Client: Which surface of the target, a PAN domain-containing protein from Alphaproteobacteria, does this nanobody cover?

Target: MRRLFHGTWLAAGMAVFAVQAGAEEQHCRFYPKAGLIASAYDIVGAEACKAACVETEGCAAWSYTPHNFRPETGPGWCRLMAAVDEEVDDDRDYCGRL

Starting nanobody: QVQLVESGGALVQPGGSLRLSCAASGFTSRIIDMRWYRQAPGKEREWVAGIFRKTDGTSYEDSVKGRFTISRDDARNTVYLQMNSLKPEDTAVYYCAALTVSVYPPARIETYWGQGTQVTVSS

Predicted complex (target, then binder):
């Protein structure tokens, strides 16, 4: 009997946990259609920026610029928006839709 | 009326343990996460650990992983930092912070800070 879905088990397990733990980490930058709902410069991590969008009424998308020197633990720039006008590739920033 | 009150800082020997507490009160905004920072003499304040209110997802600075554990008690609106295997380099003032978002428009994202509690690790 194959260790059937051994790769599936690992991939599914890791993918599920990655999705819950921050699998929304895609390198991109969003520009809002009609300005920002809110923004802040002291947000630690892209997941915190996403969580702020989830908790903000009217927020549908978020865009996050990490700290220059300490991208995982330093204060970063979080932007919340109701609609995305433009999405661009970016090798540093993270963004996502709810 | 918004308050974050840290407690539990003390003098301990290397290898010892401490548990810090941070009690939050008076918040009318929605708390997103709570965090611990520390500031050693002559250094900048550094993020140590954070916990998300909704998911209980945790994250840690590399130098404390495996030694420190952040947790919360939702009923008491309190966050804890369990610090084990303490080292002299952990000596700092420890600050609690809360990231919030306003309940209604216009949306505001704000960080609130406590006064700090001193941790000293010395033989």
């Amino acid at each position: 009997m194959r260790r059937l879905f051994h790769g599936t088990w690992l991939a599914a397990g890791m993918a599920v946990f990655a999705v819950q733990a921050g699998a929304e980490e895609q390198h991109c930058r969003f520009y809002p259609k009609a300005g920002l709902i809110a923004s802040a410069y002291d947000i630690v991590g892209a997941e915190a920026c996403k969580a702020a969008c989830v908790e903000t009424e009217g927020c549908a998308a978020w865009s996050y610029t990490p700290h220059n020197f300490r991208p995982e633990t330093g204060p970063g720039w979080c932007r919340l928006m109701a609609a995305v006008d433009e999405e661009v590739d970016d090798d540093r920033d993270y963004c996502g839709r709810l | 009326q918004v308050q974050l009150v840290e407690s539990g800082g003390a003098l301990v020997q290397p290898g010892g343990s401490l548990r810090l507490s941070c009690a939050a009160s008076g918040f009318t905004s929605r708390i997103i996460d709570m965090r611990w920072y520390r500031q050693a003499p002559g250094k900048e304040r550094e993020w140590v650990a954070g916990i998300f209110r909704k998911t209980d997802g945790t994250s840690y600075e590399d130098s404390v992983k495996g030694r420190f554990t952040i947790s919360r008690d939702d009923a008491r609106n309190t966050v804890y930092l369990q610090m084990n295997s303490l080292k002299p380099e952990d000596t700092a003032v420890y600050y609690c912070a809360a990231l919030t978002v306003s309940v209604y428009p216009p949306a505001r994202i704000e960080t609130y800070w406590g006064q700090g509690t001193q941790v000293t690790v010395s033989s």

Consultant: It covers a helix face bearing Glu47, Ala48, Ala51, Ala52 and Glu55, strand residues Ile37 to Ala40 and Leu80, and loop residues including Asp42, Ile43 and Val44. Numbering is sequential along each chain, with no antibody scheme. All structures and outcomes here are computed predictions about the interface, not measurements.

Client: The first mutant changes binder arginine 53 to phenylalanine, in CDR2, where the arginine forms a salt bridge with target Glu55. Is that a gain or a loss for binding?

Consultant: Seemingly a large loss, as predicted. No reliable binding arrangement emerges, perhaps because a neutral ring cannot replace the charge pairing. The starting design remains the current lead.

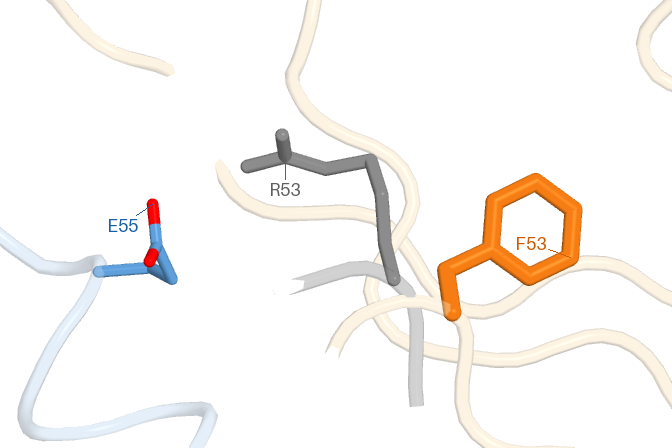
Arginine 53 to phenylalanine beside target Glu55, with the old side chain gray, the new one orange and target residues blue. These views use one predicted model apiece and draw its polar contacts as dashes; the text follows the consensus of the predictions, so the two can differ.

Client: Characterise the effect of phenylalanine 52 to isoleucine with threonine 111 to aspartate. Binder Phe52, in CDR2, rests on target Glu47, Ala48 and Ala51, while Thr111, in CDR3, hydrogen-bonds to target Asp42.

Consultant: Unfavourable: predicted binding suffers greatly, and the nanobody has no dependable placement. The new aspartate may repel Asp42, but either mutation could be responsible.

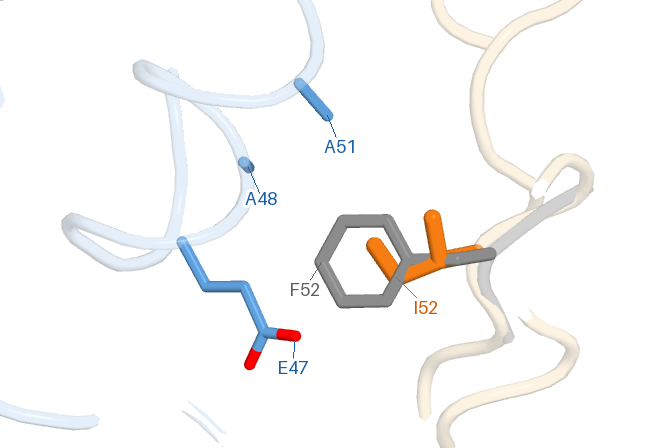
Phenylalanine 52 to isoleucine, overlaid on the current lead's pose, with target Glu47, Ala48 and Ala51.

Client: Would tyrosine 104 to phenylalanine plus isoleucine 109 to methionine, both in CDR3, tighten or loosen the grip? Tyr104 has no lasting contact, and Ile109 lies against target Ala38, Ser39, Ala40 and Leu80.

Consultant: Tighten it, by prediction, and both mutations enter the current lead. Met109 keeps those contacts and adds target Ala52 and Cys78, while binder Val101 trades target Thr56 for Ala52. Phe104 makes no steady contact. Flexible methionine may fit this largely nonpolar patch better, though its contribution isn't isolated.

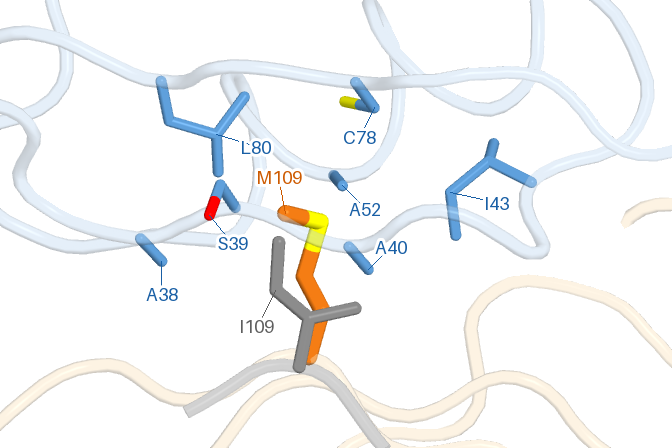
Isoleucine 109 to methionine among target Ala38, Ser39, Ala40, Ala52, Cys78 and Leu80.

Client: Is complex formation favoured or disfavoured by arginine 35 to tyrosine with alanine 107 to isoleucine? Arg35, in CDR1, hydrogen-bonds to the backbone of target Asp42. Ala107, in CDR3, grazes target Ile37, Ala38 and Thr56.

Consultant: Strongly disfavoured in the modelling, with no credible complex. Losing the hydrogen bond, crowding at position 107, or both could explain it.

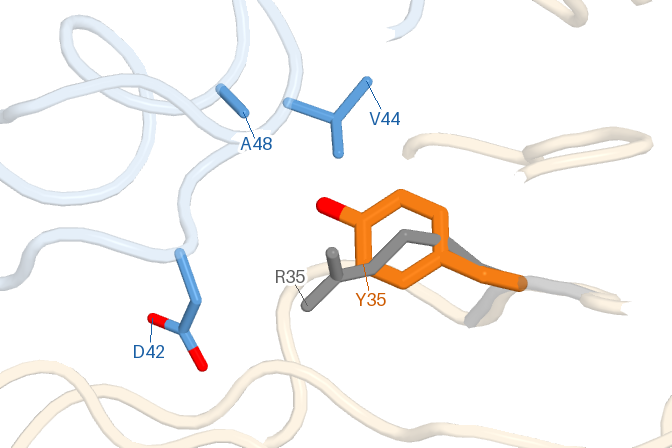
Arginine 35 to tyrosine, overlaid on the current lead's pose, with target Asp42, Val44 and Ala48.

Client: Take alanine 107 to leucine alone, at that same light contact. Gain or loss, in your view?

Consultant: Seemingly a heavy loss of predicted binding. The pose is uncertain, but I suspect there is too little room for a bulky side chain.

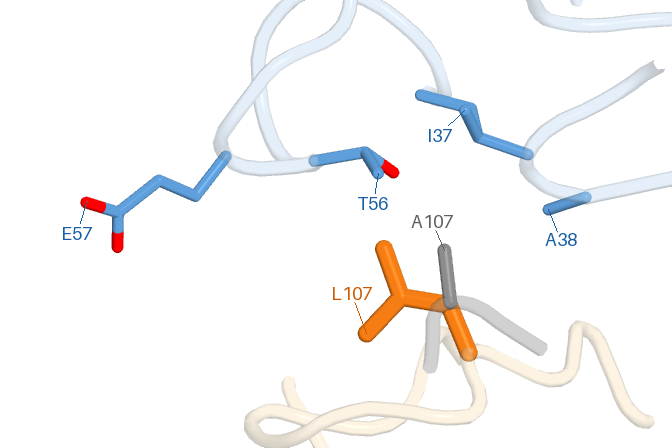
Alanine 107 to leucine near target Ile37, Ala38, Thr56 and Glu57.

Client: How would you characterise methionine 109 to asparagine? The methionine touches target Ala38 to Ala40, Ala52, Cys78 and Leu80.

Consultant: Very unfavourable for computed binding, leaving no trustworthy pose. Burying a short, polar amide among mostly nonpolar groups probably costs it hydrogen bonds to water with little in return.

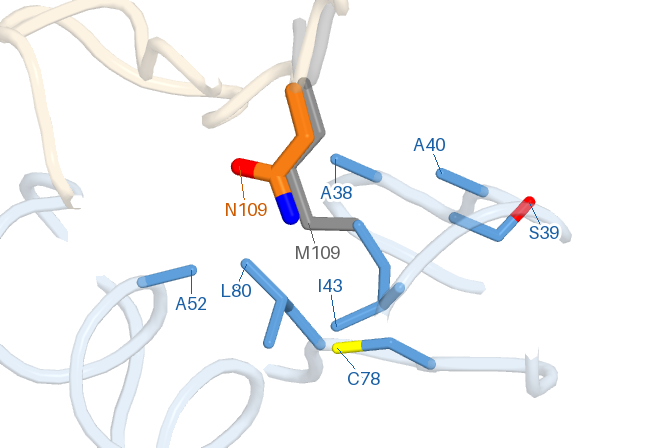
Methionine 109 to asparagine, overlaid on the current lead's pose, with target Ala38 to Ala40, Cys78 and Leu80.

Client: Would threonine 111 to histidine, at the hydrogen bond to target Asp42, tighten or loosen the grip?

Consultant: It is expected to loosen it greatly, and no clear docking emerges. Histidine can donate a hydrogen bond, but its larger ring probably cannot match the position of threonine's hydroxyl.

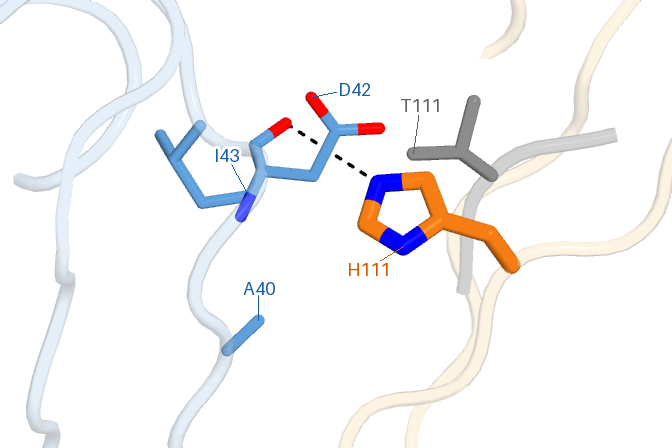
Threonine 111 to histidine beside target Ala40, Asp42 and Ile43.

Client: In CDR1, Arg30 lies against target Glu55, forming a salt bridge and a hydrogen bond to its backbone, and Ile32 sits on target Ala51, Ala52 and Glu55. Do arginine 30 to histidine and isoleucine 32 to methionine together favour the complex or disfavour it?

Consultant: They sharply disfavour the predicted complex, whose geometry is unresolved. This mutant cannot distinguish a lost salt bridge from a poorer fit against the helix.

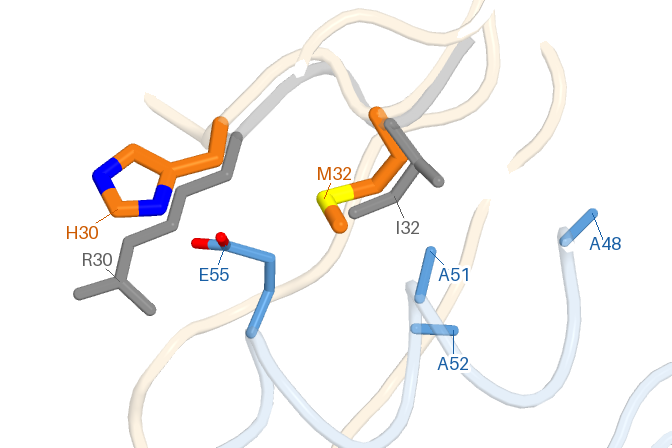
Isoleucine 32 to methionine and arginine 30 to histidine, overlaid on the current lead's pose, with target Ala48, Ala51, Ala52 and Glu55.

Client: Is phenylalanine 52 to leucine a gain or a loss? In the current lead, the ring meets target Glu47 and Ala48.

Consultant: Seemingly a gain in predicted binding, so Leu52 joins the current lead. It touches the same residues, while binder Lys54 stops nestling against target Glu55. A smaller nonpolar side chain may sit more comfortably on the helix, though the contacts don't show why.

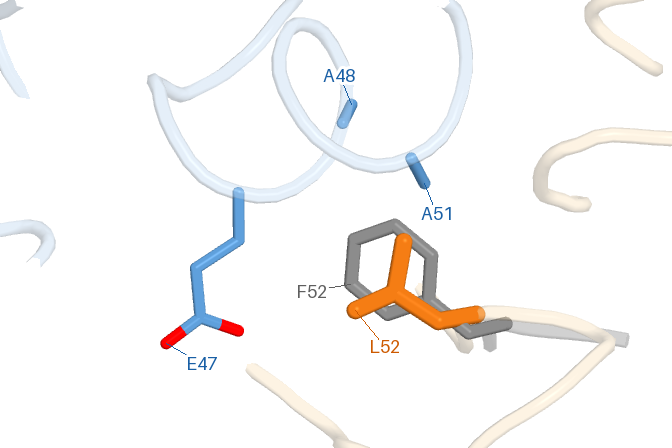
Phenylalanine 52 to leucine against target Glu47, Ala48 and Ala51.

Client: Characterise isoleucine 32 to methionine by itself, where isoleucine covers target Ala51, Ala52 and Glu55.

Consultant: Unfavourable: modelled binding suffers badly, with no settled pose. This mutation could therefore account for the earlier paired result. The small alanines may need a compact, branched partner.

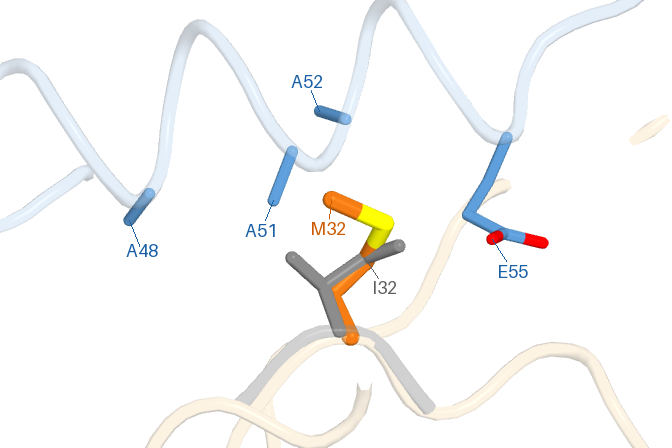
Isoleucine 32 to methionine, overlaid on the current lead's pose, with target Ala48, Ala51, Ala52 and Glu55.

Client: Leu99, in CDR3, leans on target Ile43. Would leucine 99 to isoleucine tighten or loosen the hold?

Consultant: Loosen it considerably, the prediction says, and the new contacts are uncertain. The two residues are the same size, so shape is the likely cause: isoleucine branches closer to the backbone.

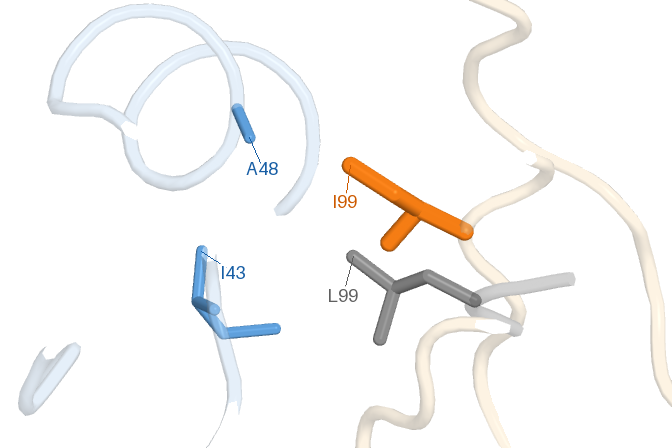
Leucine 99 to isoleucine near target Ile43 and Ala48.

Client: Is the complex favoured or disfavoured by methionine 109 to leucine? Met109 spans the target's strand patch and reaches Ala52 and Cys78.

Consultant: Favoured, as computed, and Leu109 is carried into the current lead. It retains target Ala38, Ser39, Ala40 and Leu80 but gives up Ala52 and Cys78. More contacts are evidently not always better. Leucine may fit more neatly, or lose less freedom on binding.

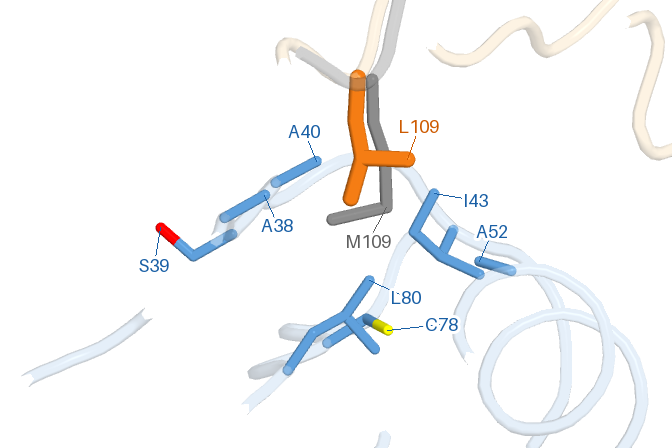
Methionine 109 to leucine among target Ala38, Ser39, Ala40, Ala52, Cys78 and Leu80.

Client: What about returning leucine 52 to phenylalanine, over target Glu47 and Ala48: gain or loss?

Consultant: Seemingly a loss, in the modelling. The ring keeps both contacts and adds target Ala51, so lost contact isn't the explanation. This agrees with the earlier comparison, and Leu52 stays.

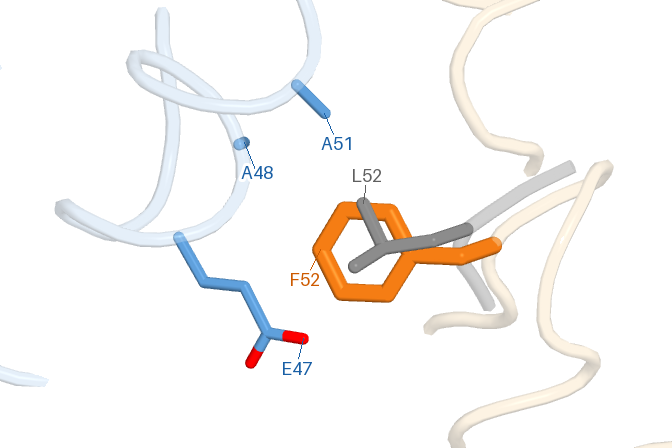
Leucine 52 to phenylalanine against target Glu47, Ala48 and Ala51.

Client: Characterise lysine 54 to glutamine. In the current lead, this CDR2 lysine rests against target Glu55 and forms a salt bridge with it.

Consultant: Neutral: predicted binding is essentially unaltered. Gln54 hydrogen-bonds to Glu55, which may compensate for the salt bridge. The current lead keeps Lys54.

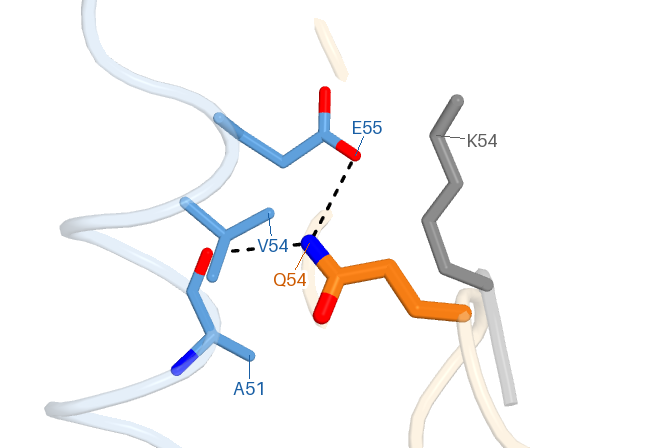
Lysine 54 to glutamine near target Ala51, Val54 and Glu55.

Client: Would isoleucine 32 to leucine with lysine 54 to histidine tighten or loosen the grip? Both original residues touch target Glu55, and Ile32 also covers target Ala51 and Ala52.

Consultant: Loosen it severely, by prediction, with no convincing pose. The single mutants make position 32 my suspect, but histidine at 54 has no separate test.

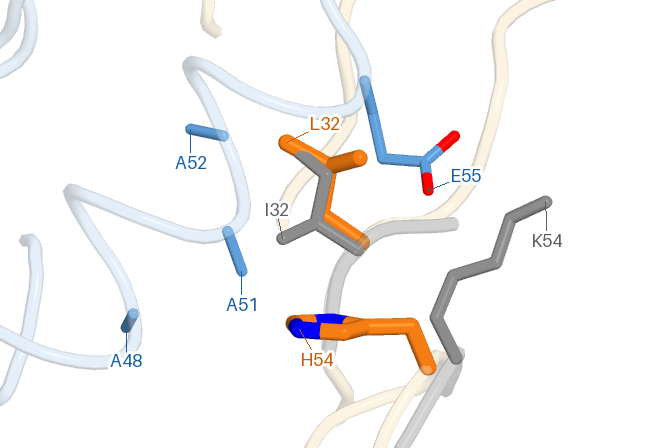
Isoleucine 32 to leucine and lysine 54 to histidine with target Ala48, Ala51, Ala52 and Glu55.

Client: Is complex formation favoured or disfavoured by leucine 52 to lysine with valine 101 to tyrosine? Leu52 meets target Glu47 and Ala48, and Val101, in CDR3, meets target Glu55 and Thr56.

Consultant: Heavily disfavoured, as modelled, and the nanobody cannot be placed reliably. Lysine may spoil nonpolar packing despite the nearby glutamate, or tyrosine may be too large.

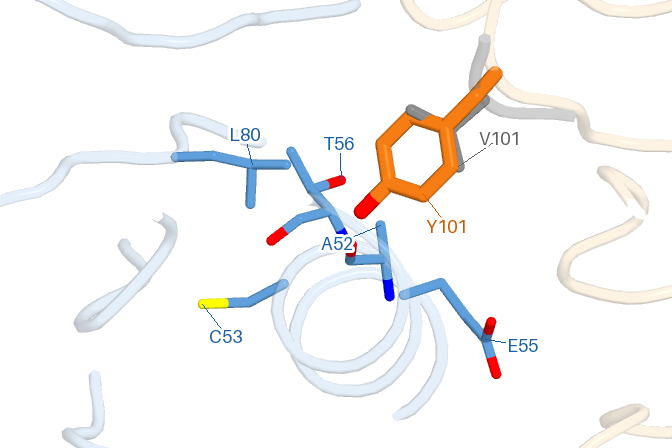
Valine 101 to tyrosine, overlaid on the current lead's pose, with target Ala52, Glu55, Thr56 and Leu80.

Client: Is threonine 111 to lysine a gain or a loss, given threonine's hydrogen bond to target Asp42?

Consultant: Seemingly a major loss of computed binding, without a dependable pose. Opposite charge is not enough. As with histidine, the size and reach of the side chain probably matter more.

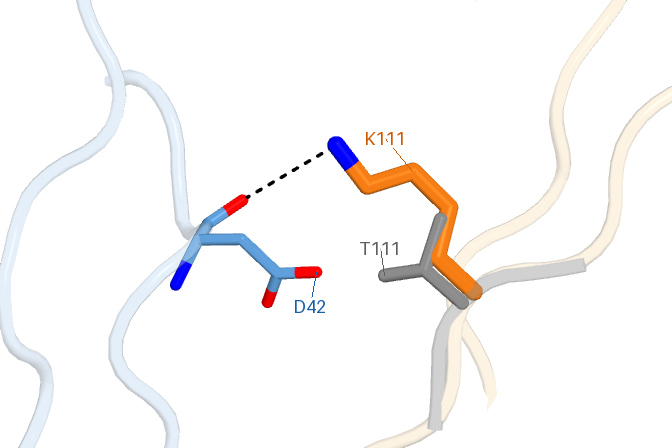
Threonine 111 to lysine beside target Asp42.

Client: Characterise arginine 30 to histidine alone. In the current lead, Arg30 only hydrogen-bonds to the backbone of target Glu55.

Consultant: Neutral: expected binding is about the same. His30 has no persistent target contact, suggesting that this hydrogen bond adds little. Arg30 stays.

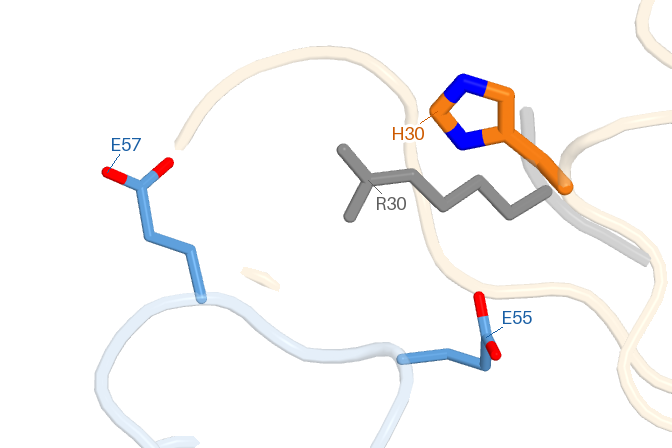
Arginine 30 to histidine near target Glu55 and Glu57.

Client: Would leucine 52 to threonine with proline 105 to glycine tighten or loosen the grip? Leu52 lies on target Glu47 and Ala48, while Pro105, in CDR3, has no steady contact.

Consultant: Loosen it greatly, in the prediction. Thr52 touches target Ala51 instead, and Gly105 gains no lasting contact. Threonine may cover the helix poorly, or glycine may make the loop too flexible, and the two effects can't be separated.

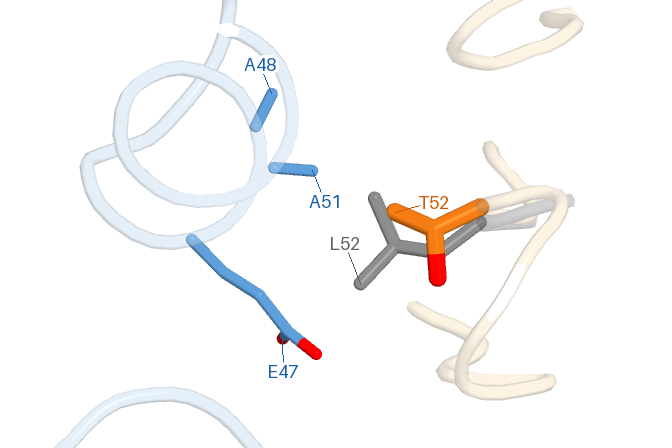
Leucine 52 to threonine against target Glu47, Ala48 and Ala51.

Client: Which design ranks best overall?

Consultant: The one carrying Leu52, Phe104 and Leu109. Its predicted binding is far better than the starting design's, and its interface is modelled with confidence.

Its sequence is: QVQLVESGGALVQPGGSLRLSCAASGFTSRIIDMRWYRQAPGKEREWVAGILRKTDGTSYEDSVKGRFTISRDDARNTVYLQMNSLKPEDTAVYYCAALTVSVFPPARLETYWGQGTQVTVSS

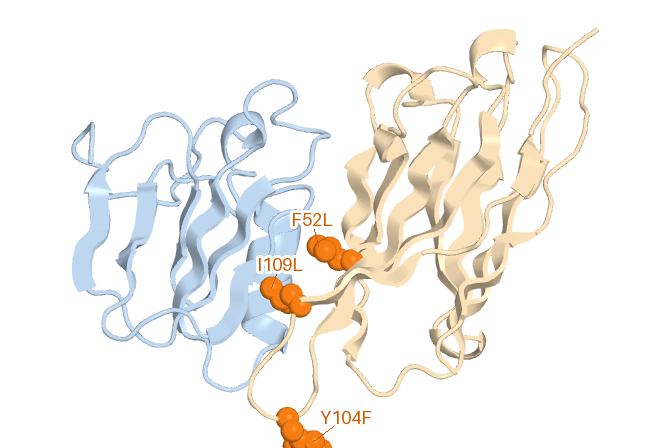
The whole final complex, with the target pale blue, the binder pale orange and side chains that differ from the start as orange spheres.

Client: What does this target want from a binder?

Consultant: The predictions favour medium-sized nonpolar side chains of particular shapes. On the binder, that means Leu109 over the target's strands, Leu52 and Ile32 on its helix, and Leu99 against its Ile43. They also favour small, polar Thr111 facing target Asp42 and a small residue at 107.

They support keeping binder Arg53, although its starting salt bridge is absent from the final model. Binder Arg35 and Val101 contact the target but change only in paired mutants, and framework Trp47, on target Val44 and Thr73, is untested. Any benefit from Phe104 is unproven. There is some latitude around target Glu55, where binder position 30 accepts histidine and 54 accepts glutamine.

The predictions argue against extra bulk at 107 or 111, a polar amide at 109, and even mild-looking swaps such as methionine at 32 or isoleucine at 99. On this surface, fit seems to matter more than added contacts.